# Designing a minibinder for a CutA homolog

The target is a probable divalent-cation tolerance protein, a CutA homolog from Encephalitozoon. Its site spans two helices, nearby strands and loops, mixing acidic side chains with aromatic ones.

Target sequence: MKRPFAVSVTYPTRESAEESSCELVRRRLAACCQISEITSIYFWKEAIVKETEYKLIAKTFSSLFAGIQEFVAGSHPYEVPEITGMEMHLASRQYLEWMNSCVDDTGQAPNTRQ

Starting binder, a helical design of 83 residues: NAVEALERKVEFVGRVLRILLRRGASERMARRFFITLFGMRRRLRALRRYMSRERYERLARRLRAIRRDIRELNRQARERERQ

Predicted complex (target, then binder):
Amino acid sequence: MKRPFAVSVTYPTRESAEESSCELVRRRLAACCQISEITSIYFWKEAIVKETEYKLIAKTFSSLFAGIQEFVAGSHPYEVPEITGMEMHLASRQYLEWMNSCVDDTGQAPNTRQ
Amino acid sequence: NAVEALERKVEFVGRVLRILLRRGASERMARRFFITLFGMRRRLRALRRYMSRERYERLARRLRAIRRDIRELNRQARERERQ
Repeated sequence: MKRPFAVSVTYPTRESAEESSCELVRRRLAACCQISEITSIYFWKEAIVKETEYKLIAKTFSSLFAGIQEFVAGSHPYEVPEITGMEMHLASRQYLEWMNSCVDDTGQAPNTRQ
Repeated sequence: NAVEALERKVEFVGRVLRILLRRGASERMARRFFITLFGMRRRLRALRRYMSRERYERLARRLRAIRRDIRELNRQARERERQ
């Protein structure tokens, strides 16, 4: 059974988050992508640093996570990007129906190596 | 295929760097791009026998341009931090 998922990916620019968002929706890997400007706070070189970044949240299903992960890993401007997933344990029925109508988890490209 | 994937990544990284050169980035962010550059160079060398000489040279030129952009980004970041 596929489960509703939110996939989080962090980008260095709004434009890179937007390009990836458009492609995820175009490929029907996500029903919707939301982008927010965030402040990342962490240690680097023994000091606290603050950095403006852009979080992409893809609203999707568990069956599509592998495809999203592959796309992001192959395209992302960082060698090891942040890619995390959170299952939606609760969501309104109408919203889930809309999400399901937007994605294509049965049309994955066939293996062409035969 | 792997060559096409590398070409797309190189182009995308180039566009992101040009945006960052206008807007600025931290020294840490610039360092992350050096790591990406190293990975792309490694992949280009590993794929040498699977592409034409013309294709290889074009990618090599793009990676040299990316290196220059990352160096400039890093220089700008270091200069801002000294102020």

All structures and binding outcomes here are predictions, and none has been checked by experiment. Each round mutates the template, the best design so far. Mutated residues belong to the binder, and the partners they touch belong to the target.

## Round 1: L20S/T36W

L20, in the binder's first helix, rests against T13. T36, in the second, hydrogen-bonds to the backbone of P77 and E79. Which binds more strongly, variant or template?

The template, by a wide predicted margin. The variant finds no reliable pose. Tryptophan probably cannot fit so close to the target's backbone, though losing the leucine may also matter.

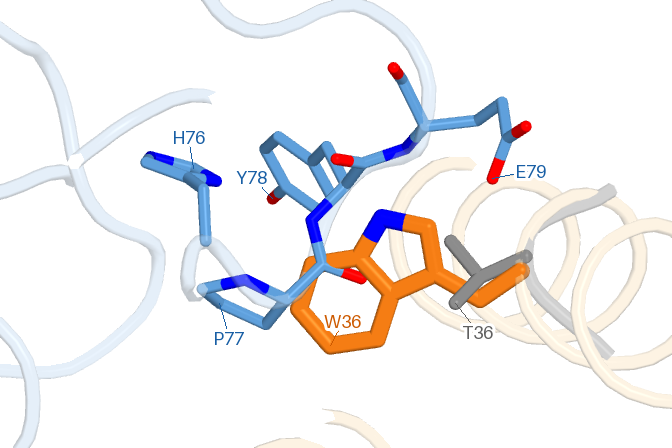
T36W overlaid on the template's pose near target H76, P77, Y78 and E79, with the old side chain gray, the new one orange and target residues blue. In every panel, a dashed line is a polar contact in that particular model; the description keeps to bonds found in a majority of the models.

## Round 2: R23Q/T36V

R23, in the first helix, forms a salt bridge with E15, and T36 bonds to the target's backbone. How does this pair look for binding?

Very poor: predicted binding collapses, and no dependable pose emerges. Valine has threonine's shape without its hydroxyl, and glutamine lacks arginine's charge. Either loss could be responsible.

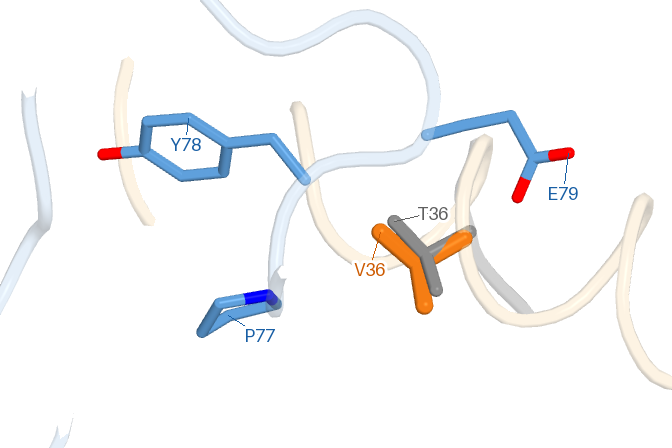
T36V beside target P77, Y78 and E79.

## Round 3: K9R/T36P

K9, in the first helix, lies against S75 and hydrogen-bonds to the H76 backbone, while T36 holds the same loop further along. Does binding go up, go down or stay flat?

Down, in the prediction, with the pose uncertain. Arginine keeps the charge, so the likelier cause is proline, which removes the hydroxyl and disrupts helices.

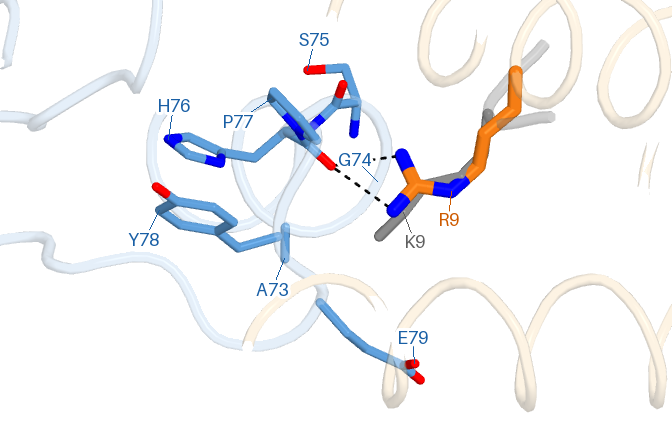
K9R beside the target stretch from A73 to E79.

## Round 4: A5L/R8Y

A5 and R8, early in the first helix, have no lasting contact with the target. What verdict does this pair earn?

Favourable: predicted binding rises, and the variant becomes the template. L5 settles against G74, while Y8 lies against F71 and S75 and hydrogen-bonds to E19. Binder I19 loses touch with target T13, but covering more of the target's helix seems to outweigh that.

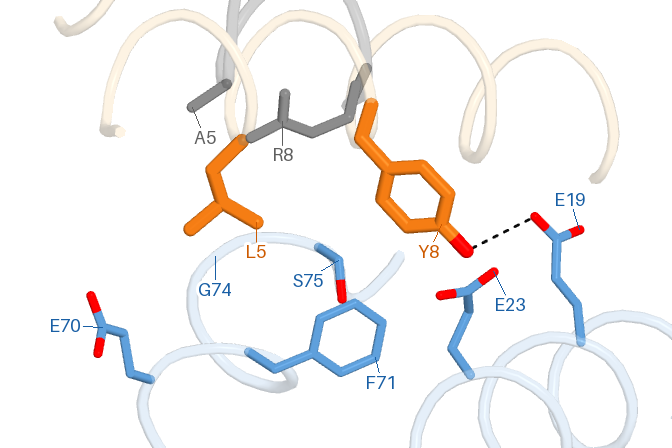
A5L and R8Y near target E19, F71, G74 and S75.

## Round 5: F12A/E27K

F12, in the first helix, touches Y11, S16, E19, S75 and P77. E27, in the second, leans on W44 and pairs with K45. Does the variant bind more tightly?

No, predicted binding is essentially unchanged, and the template stays. A12 only grazes S75, K27 only grazes W44, and binder Y8 loses its bond to target E19. The contacts do not explain why these losses cost so little.

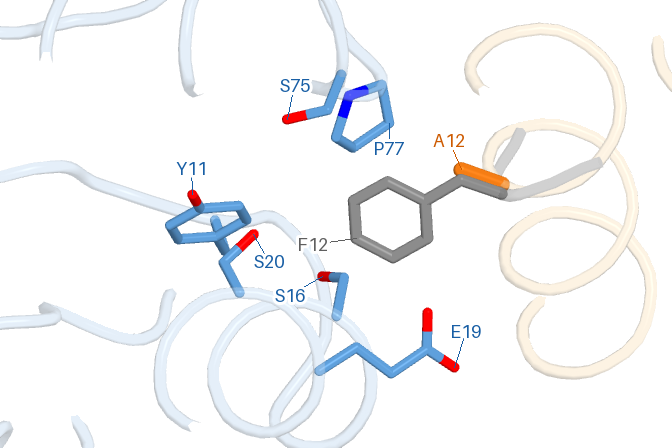
F12A among target Y11, S16, E19, S75 and P77.

## Round 6: K9Q/F33M

K9 now touches G74 and S75, bonds to the H76 backbone and pairs with E79. F33, in the second helix, sits against P77 and Y78. Is affinity likely to rise or fall?

It is predicted to fall steeply, with no trustworthy pose. Removing a positive charge and an aromatic ring together probably loosens the hold on this target loop.

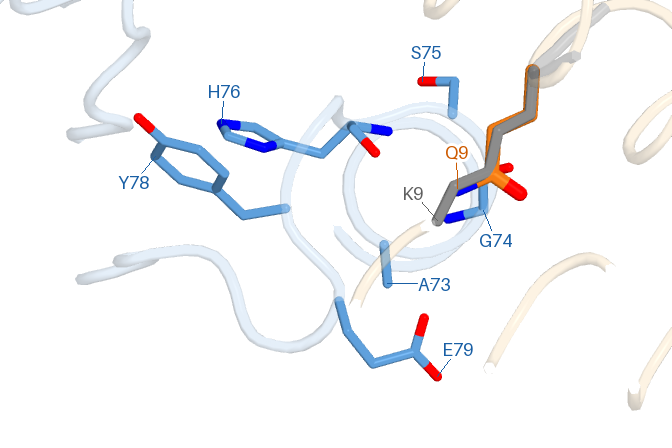
K9Q overlaid on the template's pose near target G74, S75, H76 and E79.

## Round 7: R42Y/R43Q

These second-helix arginines both form salt bridges with E79. Which ranks higher, variant or template?

The template is predicted to bind more strongly. Neither new residue keeps a steady contact, and binder K9 loses its bond to the target's H76 backbone. Neutral side chains presumably leave the charge of E79 less well balanced.

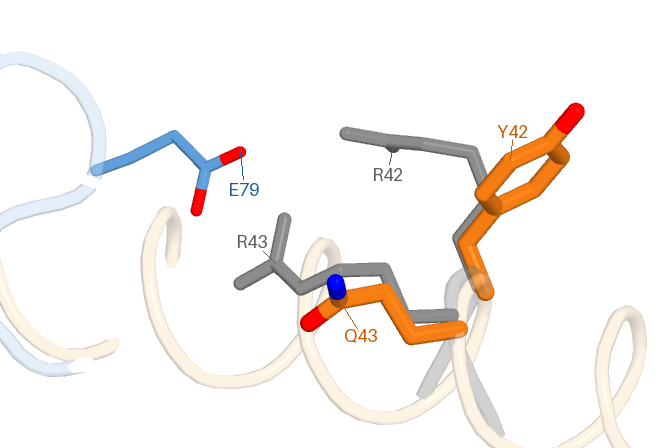
R42Y and R43Q with target E79.

## Round 8: V13A/R15K

In the first helix, V13 brushes P77 and R15 pairs with E19. How do these conservative mutations look?

Poor: modelled binding deteriorates. K15 keeps the salt bridge, but A13 falls out of contact. Binder L5 also leaves target G74, and binder K9 parts from target E79, suggesting that the helix sits less snugly.

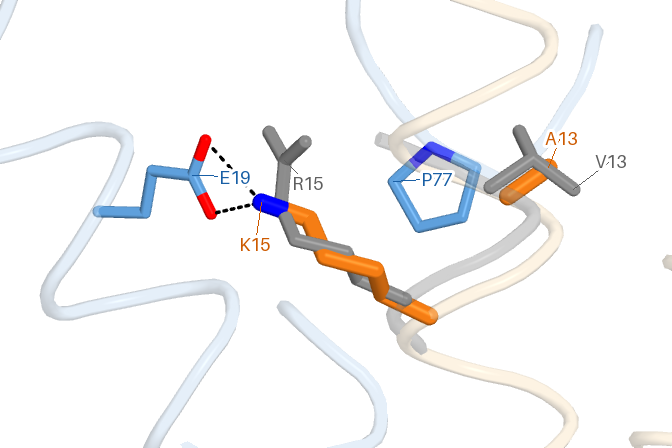
V13A and R15K with target E19 and P77.

## Round 9: E27R/F33E

E27 contacts W44 and K45, and F33 rests on P77 and Y78. Up, down or flat?

Down, by prediction, and the binder takes a different pose. R27 just reaches E79, while E33 has no stable partner. Charge reversal at 27 was tolerated in round 5, so suspicion falls on the acid replacing a ring near an already acidic loop.

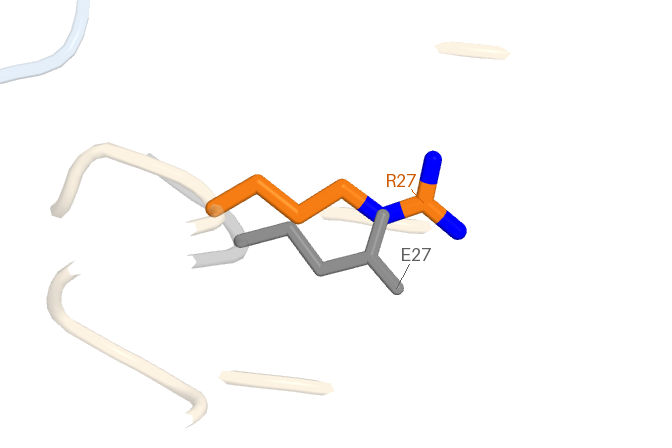
E27R, with the old binder laid onto the new pose and no target residue close enough to draw.

## Round 10: L20N/R28Y

L20 touches T13. R28, in the second helix, lies against Y42 and W44, hydrogen-bonds to Y42 and pairs with E51. What is the verdict?

Unfavourable: computed binding drops. N20 hardly reaches T13, and Y28 keeps the aromatic packing without the polar bonds. Binder M29 and F33 lose target E51 and P77, respectively. Arginine may suit position 28 because it serves both rings and an acid.

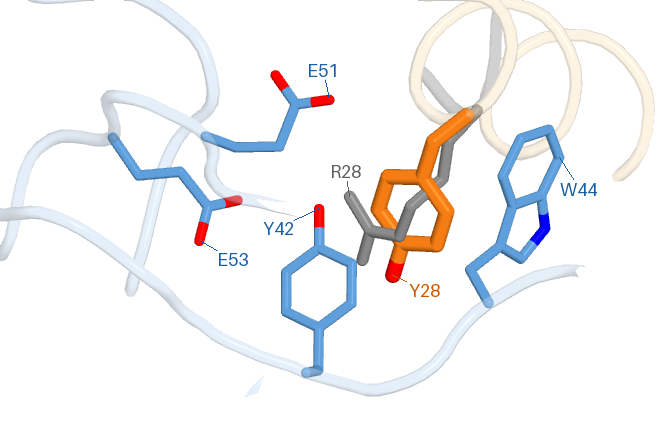
R28Y with target Y42, W44, E51 and E53.

## Round 11: R23H/R32L

R23 pairs with E15. R32, in the second helix, lies along Y78 and hydrogen-bonds to the V80 backbone. Does the variant bind more tightly?

No, it is predicted to bind far more weakly, and its placement is unresolved. Histidine is shorter and mostly neutral, and leucine's side chain cannot hydrogen-bond, so both anchors probably suffer.

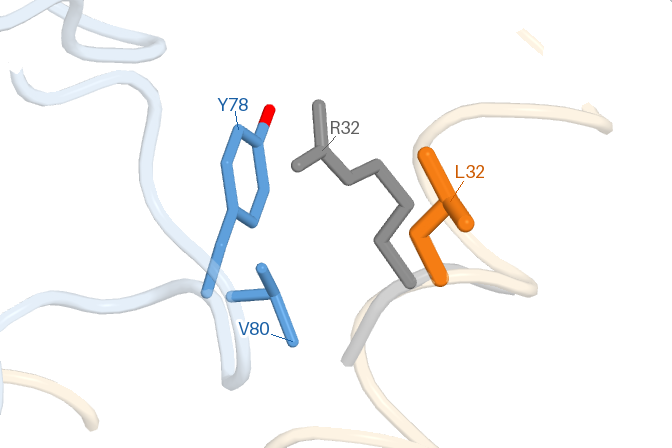
R32L overlaid on the template's pose near target Y78 and V80.

## Round 12: F12L/M29Q

F12 spans Y11, S16, E19, S75 and P77. M29, in the second helix, touches P12 and E51. Will affinity be gained or lost?

A gain is predicted, and this variant becomes the template. L12 retains S16, E19 and P77, and Q29 retains E51. Leucine may fit more comfortably, and glutamine may better suit an acidic neighbour, but the contacts alone do not explain the gain.

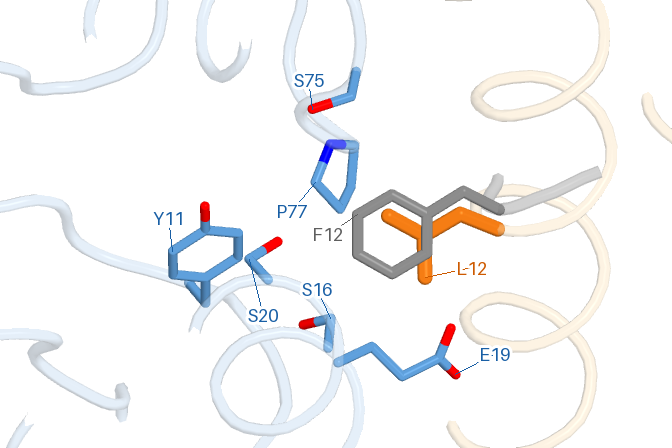
F12L among target Y11, S16, E19, S75 and P77.

## Round 13: Q29A/R32M

Q29 rests against E51, while R32 engages Y78 and the V80 backbone. Which is stronger, variant or template?

The template, according to the prediction. A29 only skims E51 and Y78, although binder S26 picks up target E51. M32 still lies on Y78 but lacks the backbone bond, hinting that packing alone is insufficient there.

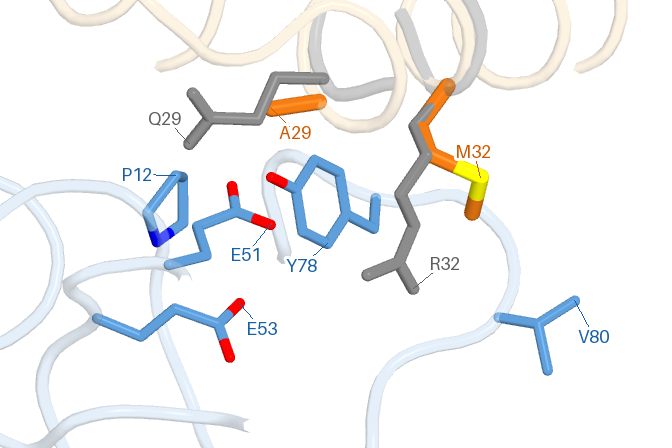
Q29A and R32M near target E51, Y78 and V80.

## Round 14: T36R/R43N

T36 touches P77 and bonds to the backbone of P77 and E79. R43 pairs with E79. How does binding look?

Poor: it is expected to weaken. R36 bonds to the H76 backbone, lies along P77 to E79 and pairs with E79, while N43 loses contact. Binder K9 gives up target S75 and H76, and binder Y8 leaves target F71. The long arginine may simply displace existing interactions.

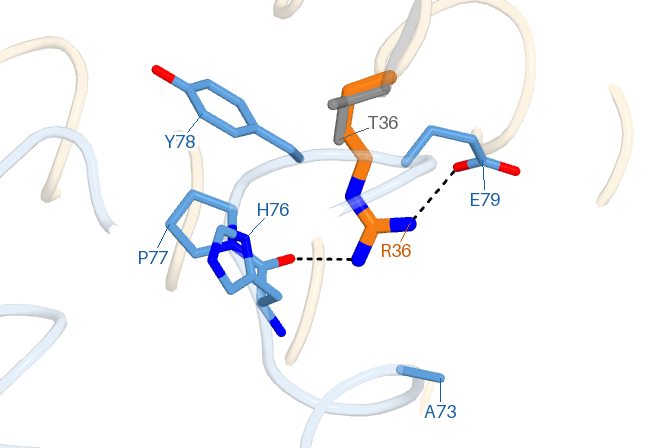
T36R beside target H76, P77, Y78 and E79.

## Round 15: Q29A/R43K

Q29 contacts E51, and R43 forms its salt bridge with E79. Does binding go up, go down or hold?

Sharply down, in the model. The pose shifts, A29 lands on P77, and K43 finds no steady partner. Binder Y8, K9 and L12 lose target F71, S75 and S16, respectively. Charge alone may not suffice at 43, though the alanine could share the blame.

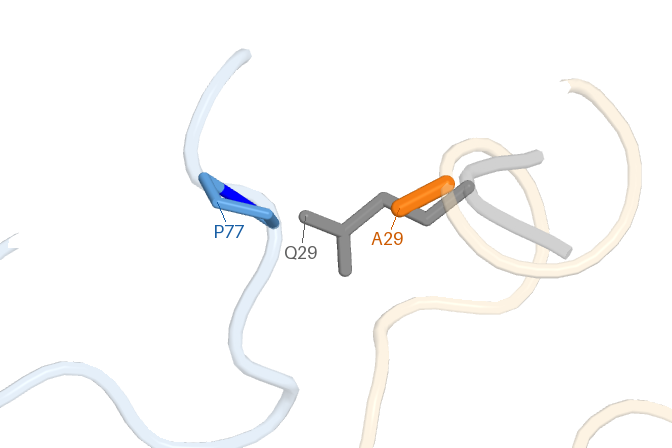
Q29A near target P77, with the old binder laid onto the new pose.

## Round 16: L12H/V13F

L12 sits against S16, E19 and P77, and V13 lightly touches P77. What verdict do these mutations get?

Unfavourable: predicted binding declines. H12 touches S16, E19 and S75 and hydrogen-bonds to E19, while F13 covers P77. However, binder L5, Y8 and K9 each lose a contact with the target helix around G74. The added bulk may lever them away.

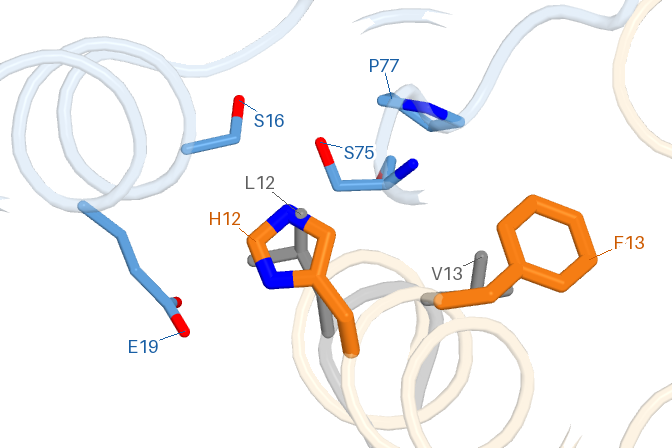
L12H and V13F near target S16, E19, S75 and P77.

## Round 17: K9R/T36S

K9 engages G74, S75, the H76 backbone and E79. T36 touches P77 and bonds to the backbone of P77 and E79. Does the variant bind more tightly?

Yes, tighter binding is predicted, making it the template. R9 keeps lysine's contacts and adds a bond to the Y78 backbone, while S36 preserves threonine's backbone bonds. Arginine's broader tip and serine's compact hydroxyl both plausibly suit this loop. The result also points to proline as the trouble in round 3.

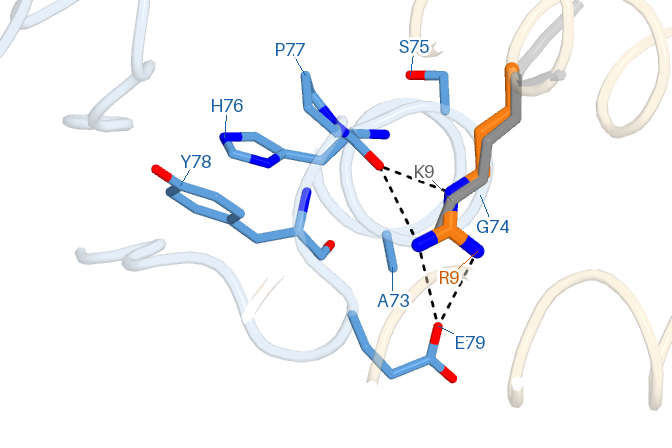
K9R beside the target stretch from A73 to E79.

## Round 18: L12R/R32I

L12 rests on S16, E19 and P77, while R32 holds Y78 and the V80 backbone. Is a gain or a loss of affinity more likely?

A loss is predicted, so the template stays. R12 pairs with E19 and hydrogen-bonds to S16, S20 and S75, but I32 keeps only the Y78 packing. Binder L5 and Y8 lose target F71 and E23, respectively. The new polar bonds apparently cannot repay these losses.

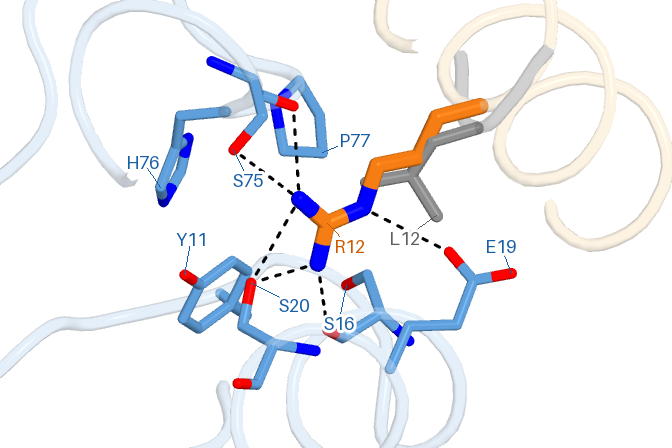
L12R among target S16, E19, S20 and S75.

## What does this target want from a binder?

The best design comes from round 17 and carries A5L/R8Y/K9R/F12L/M29Q/T36S. It is predicted to bind far better than the start, with a confidently modelled interface.

Final sequence: NAVELLEYRVELVGRVLRILLRRGASERQARRFFISLFGMRRRLRALRRYMSRERYERLARRLRAIRRDIRELNRQARERERQ

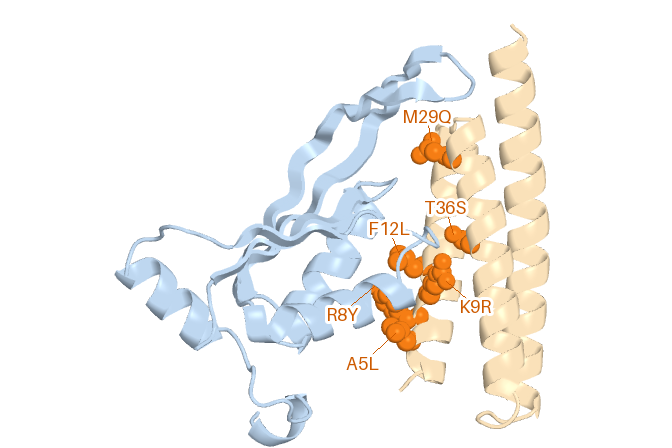
The final complex, with the target pale blue, the binder pale orange and the side chains that differ from the start as orange spheres.

Because mutations came in pairs, individual preferences remain inferences. The predictions favour a firm hold on the target's H76 to V80 loop. On the binder, that means arginines at 9 and 32 to reach its backbone, a small hydroxyl side chain at 36, an aromatic ring at 33, and arginines at 42 and 43 facing target E79.

Elsewhere they favour binder L5 and Y8 over target F71 to S75, a moderate hydrophobic residue such as leucine at 12, and leucine at 20 against target T13. Binder R15, R23 and R28 match target E19, E15 and E51, and binder Q29 touches E51 while hydrogen-bonding to target Y78.

The predictions argue against bulk, proline or a missing hydroxyl at binder position 36, an acid at 33, purely hydrophobic residues at 32, and stripping positive charge from around the target's glutamates. New contacts are no guarantee of a predicted gain when they come at the cost of existing ones.